An arginine stood out among the aromatic and aliphatic side chains of the binding site on the target, a Dabb family protein from Mycobacteriales. A nanobody against this site was varied by swaps, and each trial was compared with the best design so far, called the reference. All structures and changes in binding were computed, and none was measured.

Target sequence: TSHTPPPARHQGAPSPAGYAEPARIYRALLVAVDPRTDPAQVATFESETAAMPDYIHTIGASQLSRDDSGSGWTHVWEQEFTDLDGLTGPYMTHPYHWAHIDRWFDPERGSKIVTRLCHSFGALAWPVLPAT

Starting nanobody: QVQLQESGGGLVQAGGSLRLSCAASGSIFIILAMGWYRQAPGKEREFVAGINYGGITKYADSVKGRFTISRDNDTVYLQMNSLKPEDTAVYYCAAGYSDFGFPSEFLDYWGQGTQVTVSS

Residues were numbered sequentially along each chain, without an antibody numbering scheme.

The first trial made the swap F29Y in CDR1, where the phenylalanine lay against target L87 and F121. In short, binding was predicted not to change. The tyrosine kept target F121 and exchanged L87 for S120, suggesting room for a hydroxyl. Binder Y53 lost target M92 at no evident net cost, and the starting design remained the reference.

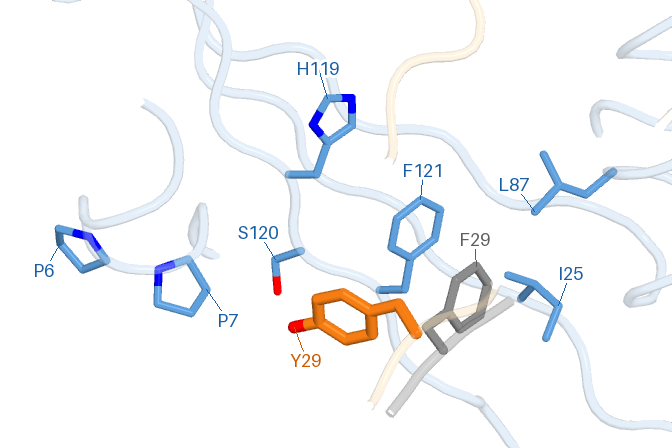
F29Y near target L87, S120 and F121, with the old side chain gray, the new one orange and target residues blue. Only one of the repeated predictions is pictured each time, with dashes for its possible hydrogen bonds; the discussion ignores those that don't recur across predictions.

The second trial paired L32F in CDR1 with I56S in CDR2. The leucine rested on target M92, which the isoleucine only grazed. With both in place, the modelled binder underperformed the reference. The new ring reached target L87 and F121 as well as M92, while the serine made no steady contact. Either crowding or lost hydrophobic surface could have been responsible.

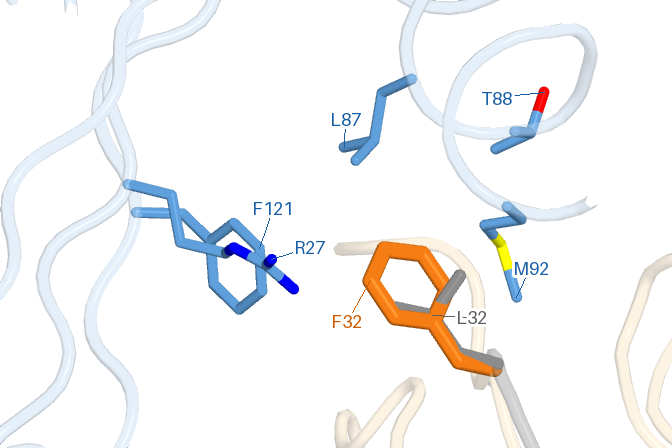
L32F beside target L87, M92 and F121.

The third trial introduced E105S in CDR3, replacing a glutamate that formed a salt bridge with target K112. The variant was expected to come out behind the reference. Serine merely brushed target T115 and L117, and binder F106 also lost K112. A short, neutral side chain probably could not replace the charge pair.

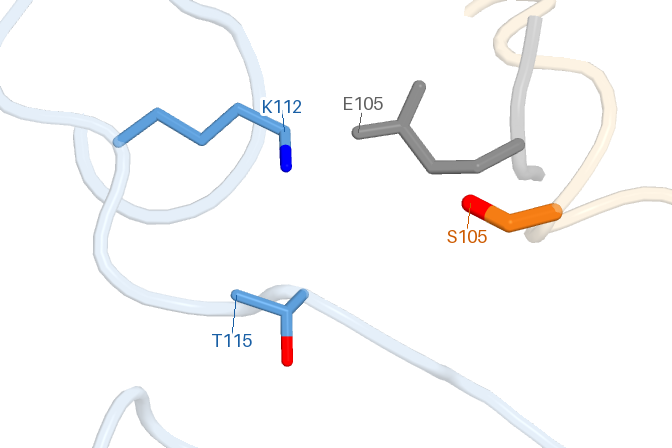
E105S with target K112 and T115.

The fourth trial, S98Y, changed a CDR3 serine that lightly touched L117 and H119 on a target strand. In a word, the prediction was worse. Tyrosine settled against target L117 alone. Its hydroxyl may have been awkward to bury, or its ring poorly seated in this pose.

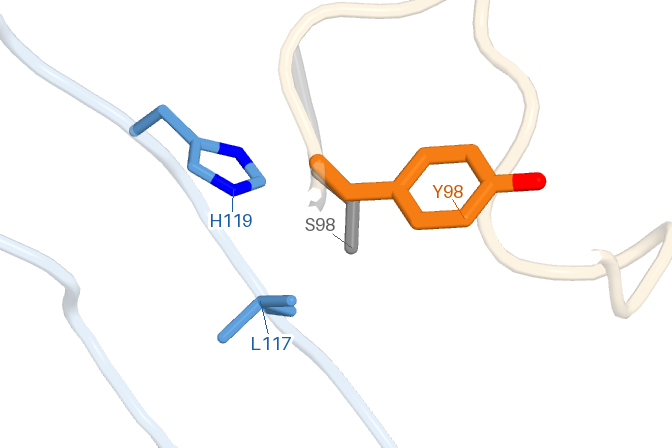
S98Y beside target L117 and H119.

The fifth trial combined L32F, at the leucine on target M92, with D99Q in CDR3. The aspartate formed a salt bridge with target R27 and hydrogen bonds with Y91 and H97. The computed verdict was sharply reduced binding, and no reliable pose emerged. Because the earlier L32F pair had suffered less, suspicion fell on the lost charge opposite the arginine, although D99Q was not isolated.

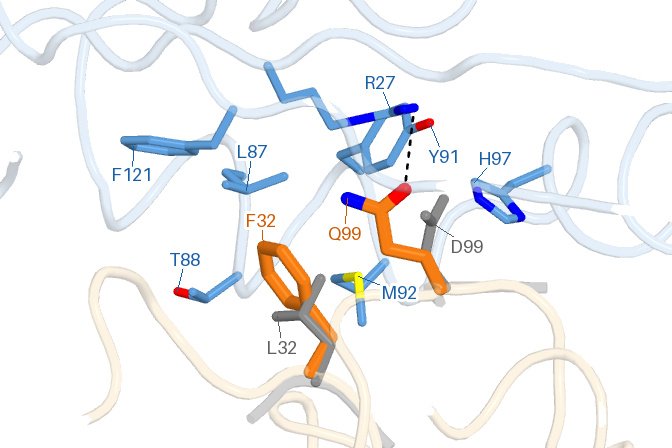
D99Q and L32F among target R27, Y91, M92 and H97.

The sixth trial, F29L, returned to the ring lying on target L87 and F121. The short version was that weaker binding was predicted. Leucine retained only target F121. Since tyrosine had been tolerated, this position seemed to prefer a broad aromatic face.

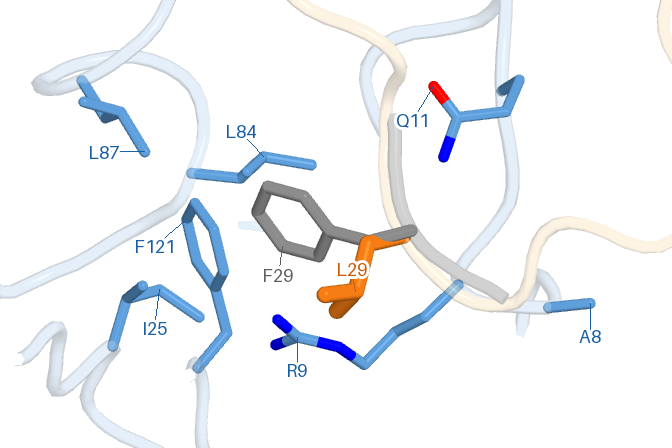
F29L near target L84, L87 and F121.

The seventh trial made the swap I56L, at the isoleucine that skimmed target M92. With leucine in place, the binder was predicted to match the reference, and the swap was not kept. Contact with target M92 and T93 was slight, so the branching of the side chain probably mattered little.

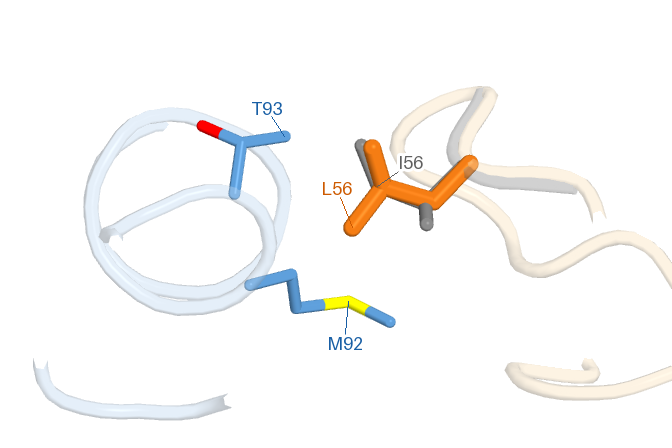
I56L next to target M92 and T93.

The eighth trial joined F29I to F100V. Binder F29 touched target L87 and F121, while F100 in CDR3 sat in a pocket of target L29, W77, H97, I101, F105 and L117. The pair was expected to fall far behind the reference, and it could not be placed with confidence. Valine would plausibly leave much of that pocket empty, but two rings were removed together and neither loss could be blamed alone.

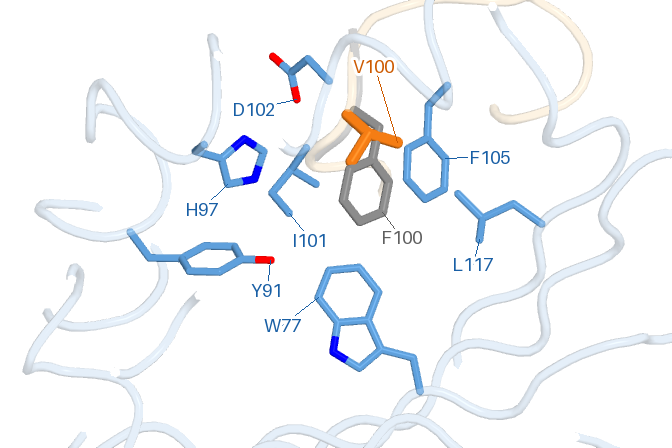
F100V amid target W77, H97, I101, F105 and L117.

The ninth trial, F102W, enlarged a CDR3 ring that scarcely reached target D106. Put in one word, the computed result was worse. Tryptophan made the same faint contact, and binder Y53 lost target M92. That loss had been tolerated in the first trial, so the contacts did not explain the decline.

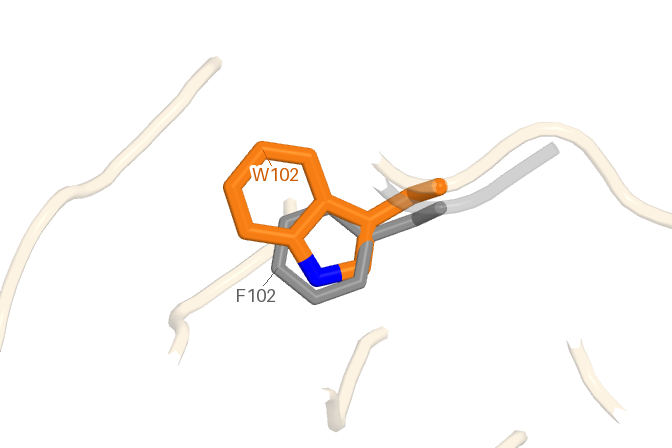
F102W, with no target residue near enough to be drawn.

The tenth trial coupled K58R in CDR2 with D99S. The lysine formed a salt bridge with target D106 and lay against E108, while the aspartate engaged target R27, Y91 and H97. The predicted verdict was reduced binding. Arginine kept the bridge but approached the like charge of target R109. Serine made hydrogen bonds with target R27 and, through backbone, H97, and touched M92. Losing the salt bridge to target R27 and the hydrogen bond to Y91 seemed the likelier cost.

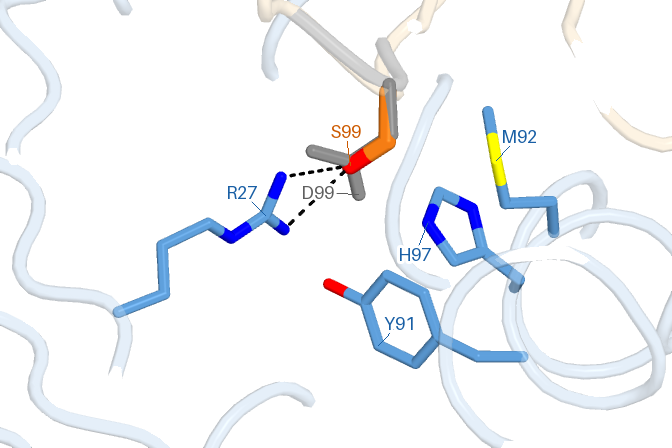
D99S with target R27, Y91, M92 and H97.

The eleventh trial brought together F29Y, at the ring on target L87 and F121, and K58R, at the lysine on target D106 and E108. In brief, better binding was predicted, and both swaps entered the reference. Tyrosine lay against target S120 and F121, while arginine preserved the lysine's contacts despite nearby target R109. As F29Y alone had been neutral, the gain appeared to need K58R, by itself or with the tyrosine. Its broader charged group may have suited the acidic residues of this loop.

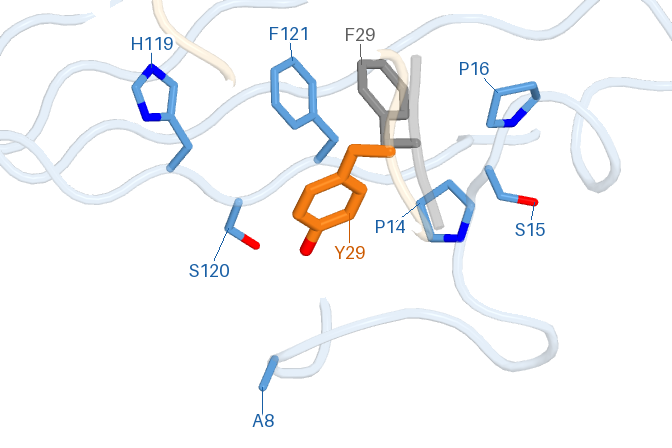
F29Y near target P14, S120 and F121.

The twelfth trial applied L32I and N52F to two residues that both leaned on target M92. So altered, the modelled binder fell short of the new reference. Both replacements still met the methionine. Binder Y29 traded target S120 for a hydrogen bond to the F121 backbone, and binder Y97 lost a backbone hydrogen bond to target H119. The changed shapes may have nudged neighbouring loops, though the two effects could not be separated.

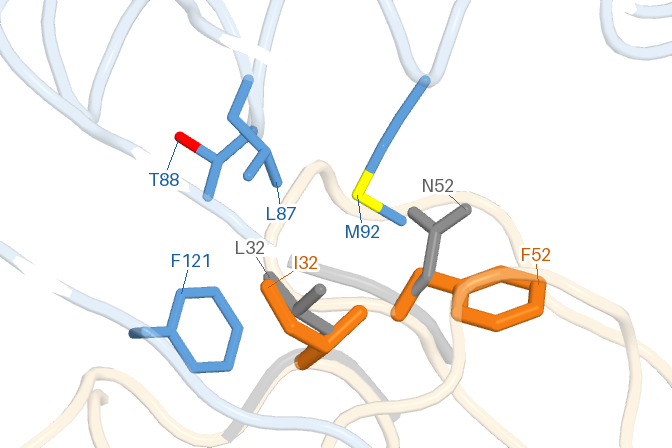
L32I and N52F around target T88, M92 and F121.

The thirteenth trial, I28T, altered a CDR1 isoleucine with no lasting target contact. The variant was predicted to come out ahead, and it became the reference. Threonine only brushed target P14 and S15. Elsewhere, binder N52 and F102 gained hydrogen bonds involving backbone with target M92 and D106, respectively, and binder I56 met target W98. Binder Y29, F100 and F106 each shed some packing. A small resettling of the interface may have mattered more than the threonine's own contacts.

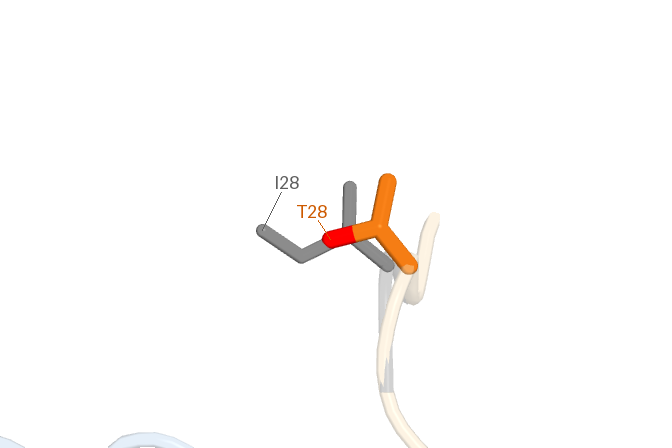
I28T, with the old binder laid onto the new pose and no target residue close enough to be drawn.

The fourteenth trial made the swap S98F, at the serine that grazed target L117 and H119. In a word, the prediction was better, and the swap was carried forward. Phenylalanine nestled among target L29, F105, L117 and H119, probably filling hydrophobic space that serine left open. Binder L32, Y97 and F100 gained packing, while binder D99 loosened its hold on target H97. The contrast with S98Y suggested that a hydroxyl was unwelcome here, although the reference had also changed between those trials.

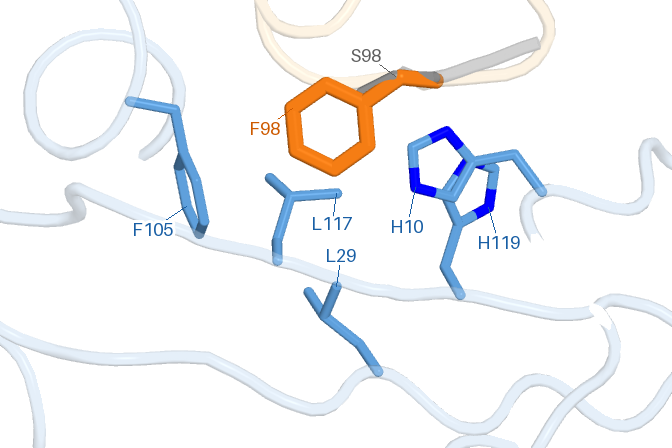
S98F among target L29, F105, L117 and H119.

The fifteenth trial, P103D, replaced a CDR3 proline that rested on target F105 and D106. The computed verdict was greatly reduced binding. Aspartate formed a salt bridge with target K112, but the pose shifted. Despite some new packing by binder R58 and Y97, binder Y29 left target Q11 and G12, and binder I30 lost its backbone hydrogen bond with target A13. Proline's rigidity and nonpolar ring had probably been worth more than the added charge pair.

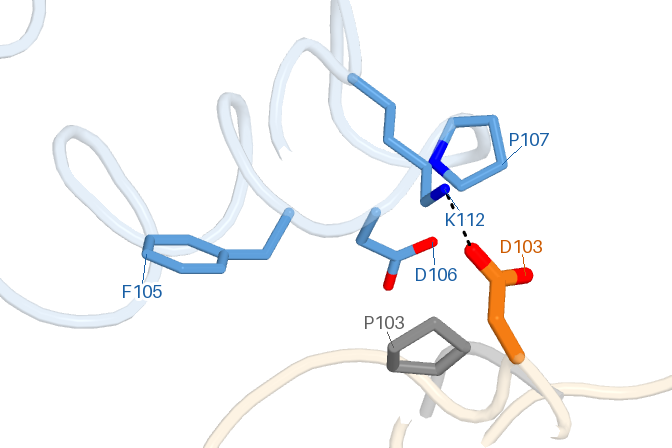
P103D beside target F105, D106 and K112.

The best design overall came from the fourteenth trial and carried I28T, F29Y, K58R and S98F. It was predicted to bind far better than the starting nanobody, with a confidently modelled interface.

Final sequence: QVQLQESGGGLVQAGGSLRLSCAASGSTYIILAMGWYRQAPGKEREFVAGINYGGITRYADSVKGRFTISRDNDTVYLQMNSLKPEDTAVYYCAAGYFDFGFPSEFLDYWGQGTQVTVSS

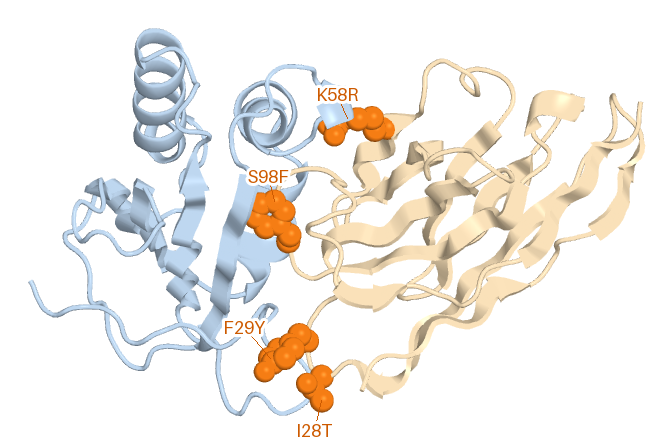
The final complex, with the target pale blue, the binder pale orange and side chains that differ from the start as orange spheres.

Taken together, the predictions favored a binder whose CDR3 set phenylalanines at 98 and 100 into the hydrophobic surface around target F105, with proline retained at 103. Around that core they favored complementary charges: binder D99 opposite target R27, binder E105 opposite target K112, and binder R58 opposite target D106. In CDR1 they favored threonine at 28 and an aromatic ring at 29, which finally lay along target Q11 to A13. Support for keeping binder L32, N52, D99 and F100 was less direct, since these were changed only in paired swaps.

The designs predicted to fare worse had removed the binder's acidic side chains at 99 or 105, shrunk its rings at 29 or 100, or added bulk beside target M92. Tyrosine at binder position 98, tryptophan at 102 and aspartate at 103 were likewise disfavored, the last even though it made a new salt bridge.